Interviewer: What is the target, and where does the binder sit on it?

Designer: It is a carboxypeptidase regulatory-like domain-containing protein from Bacteroidota, possibly just one domain of it. The binder, a nanobody, sits against a surface made mostly of beta strands. The structures here are models, so every effect on binding is computed rather than measured.

Interviewer: The target sequence is: MRKMRTLTIILTLATLATFTSCDCVQNVTGTVIDEQTEQPIQNAHVQKENKENDQADTDDKGNFEIMSISGGIFGCPPMTIIVSKEGYESKTLEIDNAQHETIKLQKIE

The starting nanobody is: DVQLQASGGGSVQAGGSLRLSCVASQNISLFDSVGWYRQVPGSQRERVALIFDDTTLYAGSVEGRFTISRDNAKNSIYLQMNNLKPEDSAVYYCRAARRKSYWGQGTQVTVSS

The predicted pose of the binder on its target:
């Protein structure tokens, strides 16, 4: 009697831990371009909002890949990123996980 | 600047195994992200396996068959590939990143039926 109840409790706790302890790695890619010329912007800085160490710089084709660890019961949530480059207005946007976005920055005039 | 040297590719029969190695010119513990990607001609490069901080991720098509690992003492990243299938044939590239990404030159894996 007592051992069967203990087994039931352990199984229930294991099930709850499985549902509540799932983490995911958000992975977002994109291309950063100048809004007027549509030329790629190299060395633009991309960071996750409120998690500065989750960051990437764009390559010579304006491409980036940024990753972060997030909790998610029903998959990875969207990532909010801040894209910046000296001489351009910074842009904050939300990108769905595993999506690619073309991001246009406007020069400061 | 960081140099990555990939090796260990080759030809094997379906069901076989290969182990890829990637040696970095700098201390590999400096990177937040290390991983393996693959590319078939005419397709985009796809992520195969990744260590991001202490979390390991696999593409669904390789989960349970491939194992990524790192050895900080040897500045090396490994991909153990078991139960290989013809659809695993590709050029495999290692990557290391923190703010910037660095890529190895690639190593060809060919799996015959």
């Amino acid at each position: 009697m007592r051992k069967m109840r203990t087994l039931t409790i352990i199984l229930t706790l294991a099930t709850l831990a499985t549902f509540t302890s799932c983490d995911c790695v958000q992975n977002v890619t994109g291309t950063v371009i100048d809004e007027q010329t549509e030329q790629p912007i190299q060395n633009a800085h991309v960071q996750k909002e409120n998690k500065e160490n989750d960051q990437a710089d764009t390559d010579d084709k304006g491409n980036f890949e940024i990753m972060s660890i997030s909790g998610g019961i029903f998959g990875c949530p969207p990532m909010t990123i801040i894209v910046s480059k000296e001489g351009y207005e910074s842009k904050t946007l939300e990108i769905d996980n595993a999506q690619h976005e073309t991001i246009k920055l406007q020069k400061i005039e | 600047d960081v140099q990555l040297q990939a090796s260990g590719g080759g030809s094997v029969q379906a069901g076989g195994s290969l182990r890829l190695s990637c040696v970095a010119s700098q201390n590999i513990s400096l990177f937040d992200s290390v991983g393996w990607y693959r590319q078939v001609p005419g397709s985009q490069r796809e992520r195969v396996a990744l260590i991001f901080d202490d979390t390991t991720l696999y593409a669904g098509s390789v989960e349970g068959r491939f194992t990524i690992s790192r050895d900080n003492a040897k500045n090396s990243i490994y991909l153990q590939m078991n139960n290989l299938k013809p659809e695993d044939s590709a050029v495999y590239y290692c990557r290391a990143a923190r703010r910037k990404s660095y890529w190895g030159q690639g190593t060809q894996v060919t799996v015959s039926s």

Numbering runs sequentially along each chain, with no antibody scheme. How do the two meet at first?

Designer: In the binder's CDR2, L50, F52, T55 and L57 cover a patch formed by the target's V25, M67, S68 and I69. In CDR3, R99 reaches the target's H45, Q55 and D57. From the framework, Y37 hydrogen-bonds to target E65 and R47 rests against target N27.

Interviewer: The first round is K100E, in CDR3. What happens?

Designer: The predicted effect is negative. The lysine only grazes the target's N43 and D57, yet with glutamate the model finds no reliable placement for the binder. An acid beside D57 is probably repelled. The starting design stays.

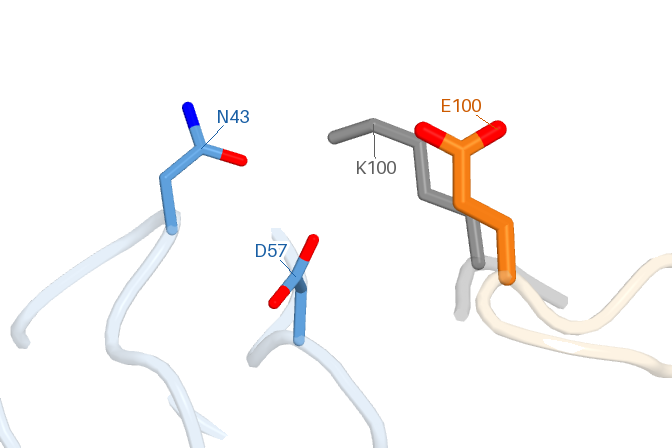
K100E near target N43 and D57, with the old side chain gray, the new one orange and target residues blue. The close-ups each come from a single predicted structure, whose polar contacts are dashed; the text counts only contacts that most of the models share.

Interviewer: What about D53K and L57F in CDR2, with R95K in CDR3?

Designer: That design is predicted to bind much more tightly and becomes the best design so far. K53 forms a salt bridge with target D54, where the aspartate only brushed I69. F57 keeps leucine's contact with target V25 and extends to I69. K95 pairs with target E65, which arginine hardly reached.

The binder also shifts. Its L50 gains V25 and its R99 hydrogen-bonds to Q55, while Y37, R47 and T55 lose their earlier contacts. Better charge pairing and hydrophobic coverage plausibly both help, but no single substitution can take the credit.

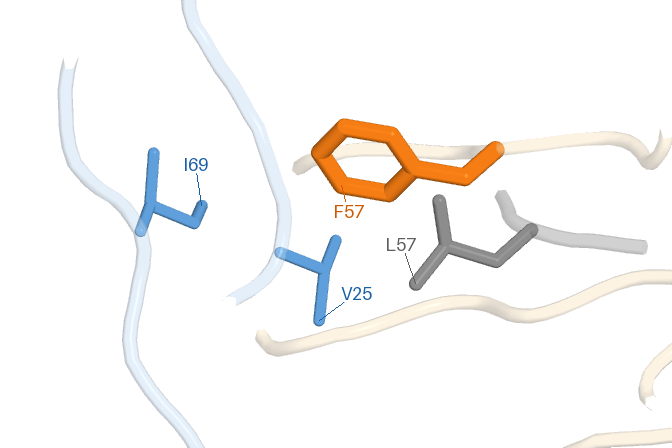
L57F with target V25 and I69.

Interviewer: From that design, how do F57L, K95R and R99K fare?

Designer: By the model, the variant is less likely to bind, so none is kept. Both basic replacements keep their salt bridges, but L57 falls short of target I69 and K99 lacks the hydrogen bond to Q55. As the binder shifts, its L50 leaves V25 and its S101 loses a hydrogen bond to E65. Preserving charge alone seems insufficient.

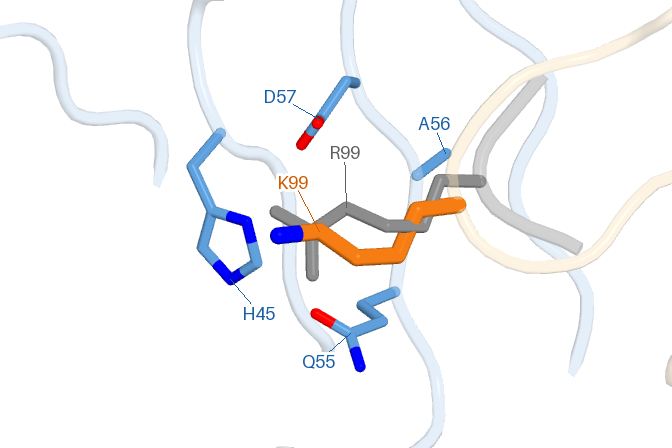
R99K with target H45, Q55, A56 and D57.

Interviewer: And L50Y, K53R and K95Y together?

Designer: They are predicted to weaken binding. Y50 still covers target V25 and M67, and R53 keeps the D54 salt bridge while adding a hydrogen bond to the backbone of target N53. But Y95 trades the E65 salt bridge for contact with M67, and in the shifted complex the binder's F57 loses I69 and its S101 loses E65. Those losses may outweigh the gain.

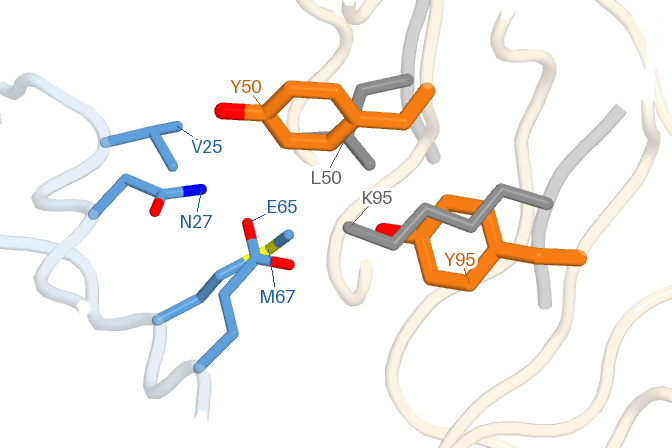
L50Y and K95Y with target V25, N27, E65 and M67.

Interviewer: What does F52L do alone, in CDR2?

Designer: The predicted effect is positive, making this the best design so far. Leucine touches the same target residues as phenylalanine, M67, S68 and I69, and the binder's F57 now reaches target C24 too. The smaller side chain may let CDR2 settle more snugly. Leucine is carried forward alongside K53, F57 and K95.

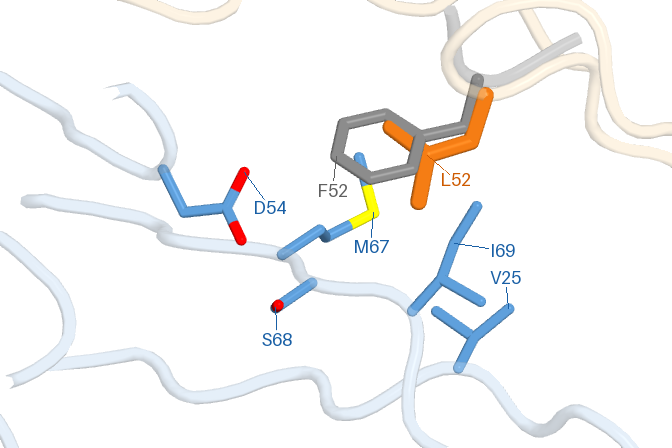
F52L with target V25, D54, M67, S68 and I69.

Interviewer: Suppose that design takes L52W, K53D and R99D.

Designer: It is far less likely to bind, by the model, and no dependable complex emerges. Two basic residues that paired with target D54 and D57 become acids, and a bulky ring replaces the leucine beside M67. Repulsion and crowding are both plausible, and this round cannot separate them.

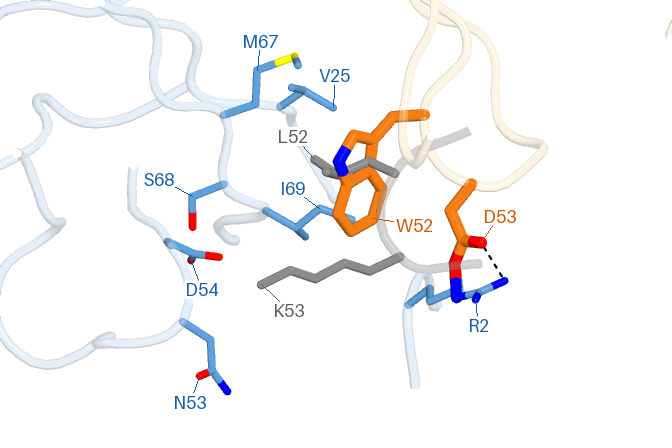
L52W and K53D with target residues including D54, M67, S68 and I69.

Interviewer: How about L52F, K95R and R99K?

Designer: Predicted binding is much weaker. The salt bridges to target E65 and D57 survive, but K99 again lacks the Q55 hydrogen bond. The binder's F57 also loses C24, and its K100 no longer lies against D57. Undoing F52L probably contributes, though these modest contact changes don't fully explain so large a drop.

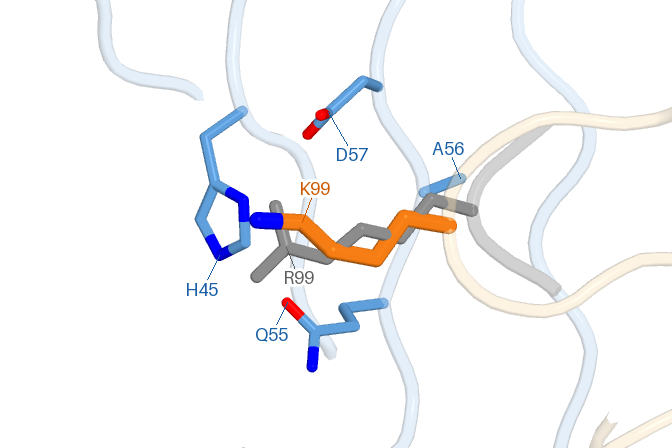
R99K with target H45, Q55, A56 and D57.

Interviewer: What comes of L52Y with R99H and S101N in CDR3?

Designer: The predicted effect is strongly negative, and the model cannot place the binder with confidence. Histidine is shorter than arginine and mostly uncharged, so it is a poor salt-bridge partner for target D57. Tyrosine adds bulk near M67, and asparagine replaces the serine bonded to E65. Any of these could contribute.

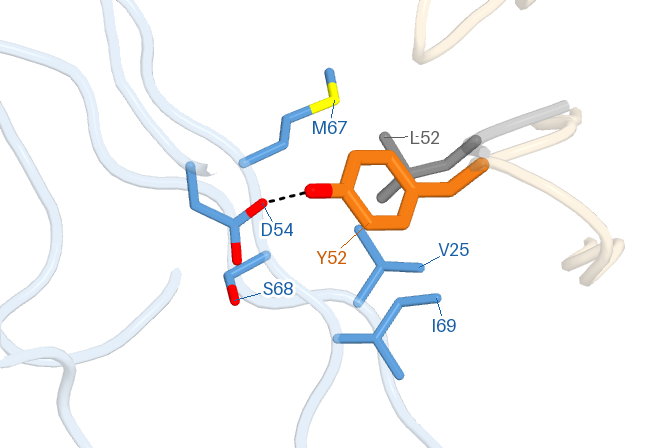
L52Y with target V25, D54, M67, S68 and I69.

Interviewer: And the round with K53D, F57N and R99G?

Designer: By the model, binding becomes far less likely, with no settled arrangement to inspect. The substitutions remove the positive partners of target D54 and D57. They also put a small polar group in place of the ring that spanned target D23, C24, V25 and I69, so several supports presumably go at once.

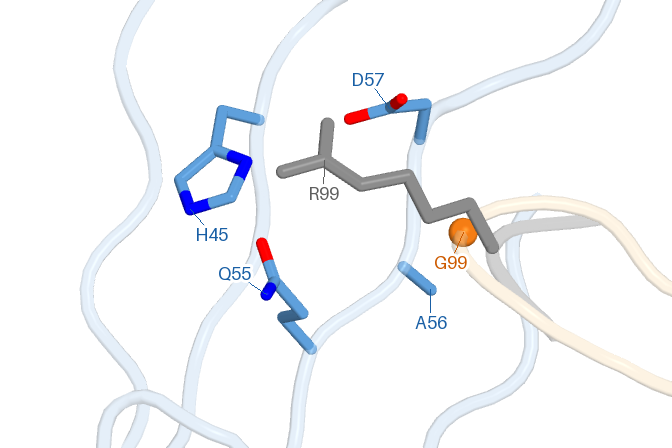
R99G with target H45, Q55, A56 and D57.

Interviewer: What about T55I by itself, in CDR2?

Designer: Predicted binding is essentially unchanged. Isoleucine rests against target I69, which threonine only skimmed, but the added contact brings no clear benefit. The best design so far keeps threonine.

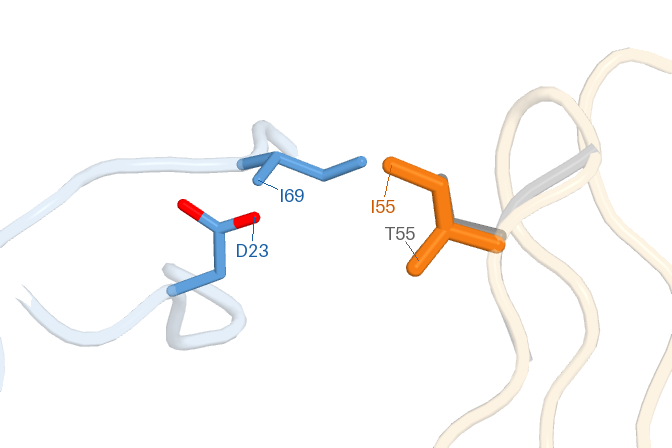
T55I with target D23 and I69.

Interviewer: Then take T55S, K95L and S101Y.

Designer: That variant is predicted to bind much more weakly, and its placement is uncertain. The binder's K95 and S101 both engaged target E65, through a salt bridge and a hydrogen bond. Leucine can make neither, and tyrosine holds its hydroxyl much farther out than serine. Disturbing that pairing seems a likelier cause than trimming T55, although nothing is isolated.

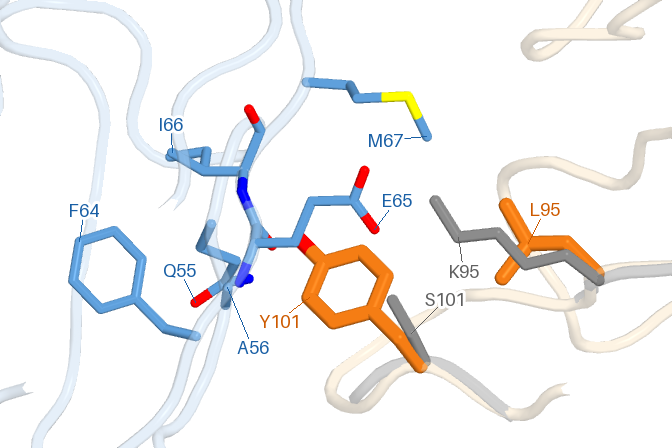
S101Y and K95L, laid onto the earlier design's pose, with target residues including E65 and M67.

Interviewer: What does L50A do in CDR2?

Designer: It has a large negative predicted effect. Leucine spans target V25 and M67, whereas alanine only just reaches M67. The binder's F57 picks up M67 but loses C24 and I69, and its R99 loses the Q55 hydrogen bond. New contacts from Y37 and T55 don't compensate. I infer that L50 both fills hydrophobic space and helps position its neighbors.

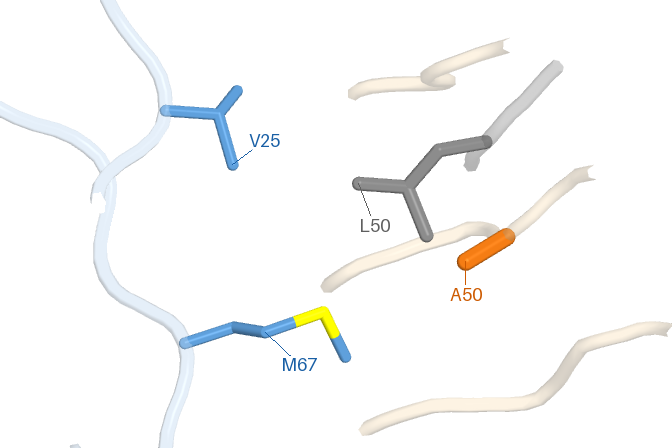
L50A with target V25 and M67.

Interviewer: And L30S, in CDR1?

Designer: The predicted effect is about neutral. Neither side chain makes a lasting contact with the target. The binder's R99 lies closer against Q55, to no apparent advantage, and leucine stays.

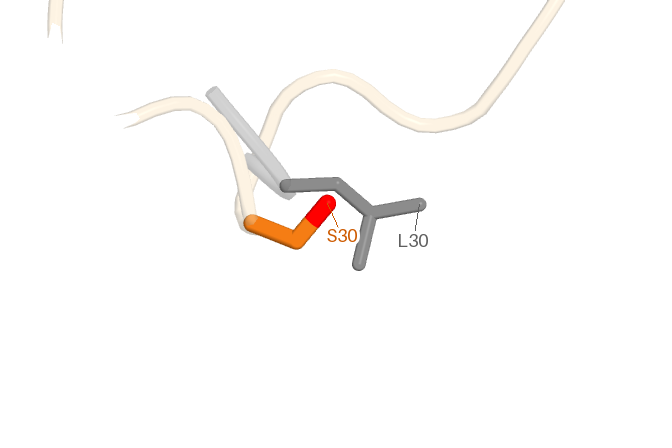
L30S, with no target residue close enough to be drawn.

Interviewer: How does T56E turn out, in CDR2?

Designer: The variant is about as likely to bind as before, by the model, and is not kept. Although it sits next to the binder's F57, neither threonine nor glutamate steadily touches the target. That is probably why an acid is tolerated here.

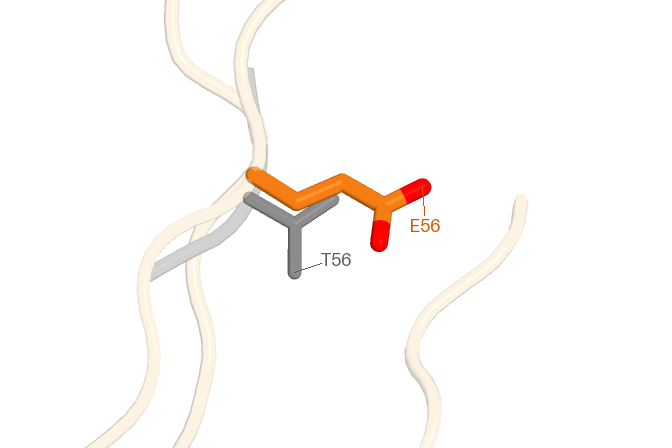
T56E, with no target residue near enough to show.

Interviewer: What happens with L50N?

Designer: The design is predicted to bind more weakly. Asparagine keeps target M67 but loses V25. The binder's F57 loses C24 and its R99 loses the Q55 hydrogen bond, while Y37 regains E65. Asparagine fills more space than alanine, which may explain the smaller penalty, but its polar amide is a poor match for this hydrophobic patch.

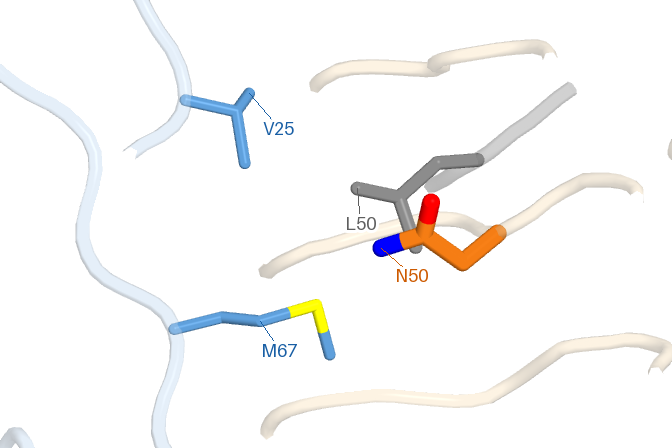
L50N with target V25 and M67.

Interviewer: What about L52I?

Designer: The model makes it less likely to bind. Isoleucine still touches target M67 and I69 but loses S68. It is the same size as leucine and branches closer to the backbone, so shape appears to matter here as well as hydrophobicity.

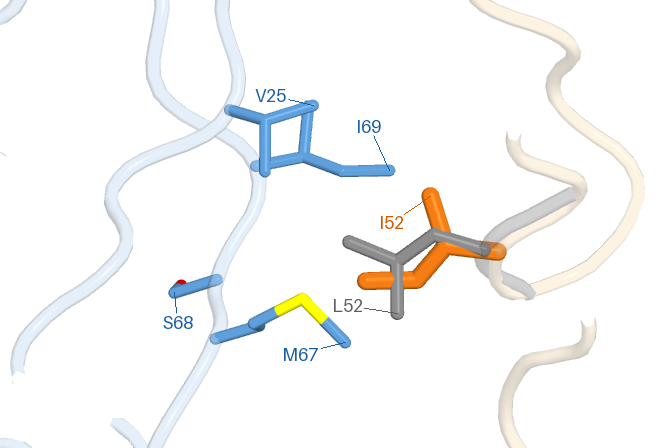
L52I with target V25, M67, S68 and I69.

Interviewer: How do S33G in CDR1, K100P and S101T in CDR3 fare together?

Designer: The predicted effect is sharply negative, with no trustworthy binding arrangement. S33 had only a glancing contact with target M67. K100, though, hydrogen-bonded to target N43 and lay against D57, and S101 bonded to E65. Proline removes the lysine's amine and constrains the backbone right beside R99, so it may distort CDR3, but the other substitutions could share the blame.

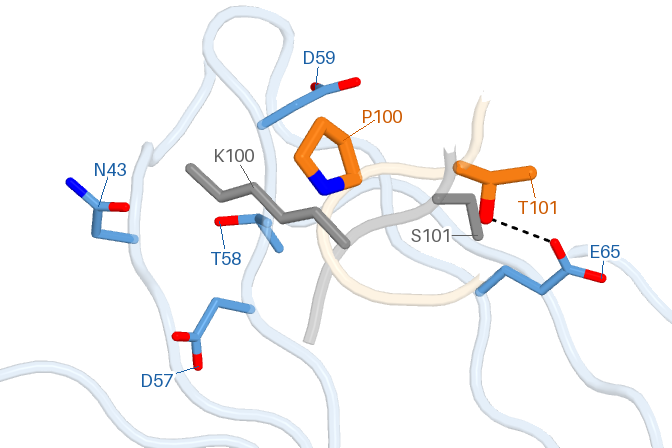
K100P and S101T with target N43, D57, T58, D59 and E65.

Interviewer: And R99E on its own?

Designer: Binding is predicted to be far weaker. Arginine made a salt bridge and a backbone-to-backbone hydrogen bond with target D57, plus a hydrogen bond to Q55. Glutamate loses these and brings a negative charge close to D57, and the binder's K100 also slips off that aspartate. As a lone substitution, this is good evidence that the position favors positive charge.

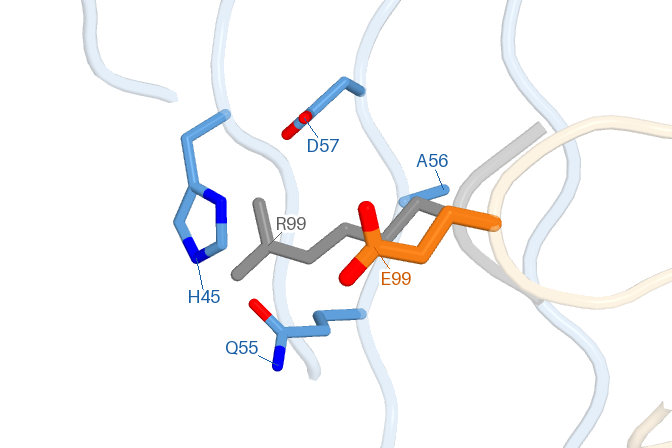
R99E with target H45, Q55, A56 and D57.

Interviewer: What does L52W do alone?

Designer: By the model, that variant is much less likely to bind. Tryptophan keeps target S68 and I69 and reaches D54, but gives up M67, while the binder's F57 loses C24. The ring seems too large to sit where leucine does, which fits leucine's advantage over phenylalanine.

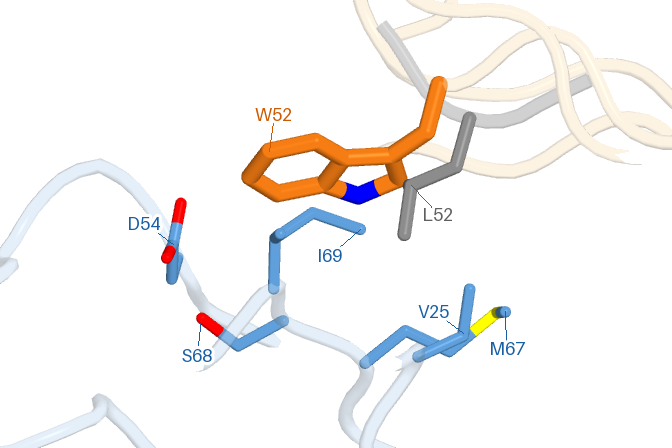
L52W with target V25, D54, M67, S68 and I69.

Interviewer: Which design is best overall?

Designer: The one carrying F52L, D53K, L57F and R95K. It is predicted to bind much more tightly than the start, with moderate confidence in the modeled interface.

Its sequence is: DVQLQASGGGSVQAGGSLRLSCVASQNISLFDSVGWYRQVPGSQRERVALILKDTTFYAGSVEGRFTISRDNAKNSIYLQMNNLKPEDSAVYYCKAARRKSYWGQGTQVTVSS

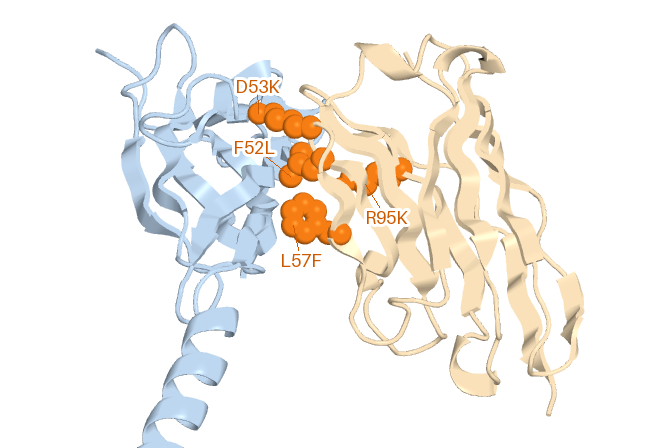
The whole final complex, with the target pale blue, the binder pale orange and the side chains that differ from the start as orange spheres.

Interviewer: So what does this target want from a binder?

Designer: The predictions favor a closely fitted hydrophobic patch flanked by positive charges. Binder L50 covers target V25 and M67, L52 fits against M67, S68 and I69, and F57 spans D23, C24, V25 and I69. Around them, binder K53 pairs with target D54, K95 and S101 with E65, R99 with D57 and Q55, and K100 with N43 and D57. Support is firmest for L50, L52, R99 and K100, where single substitutions show an effect. The others changed only in groups.

The predictions argue against acids at binder positions 99 and 100, and probably 53, against small or polar side chains at 50, and against rings or isoleucine at 52. The single substitutions at 30, 55 and 56 make little difference, so an extra contact counts for less than the right shape and charge at the core.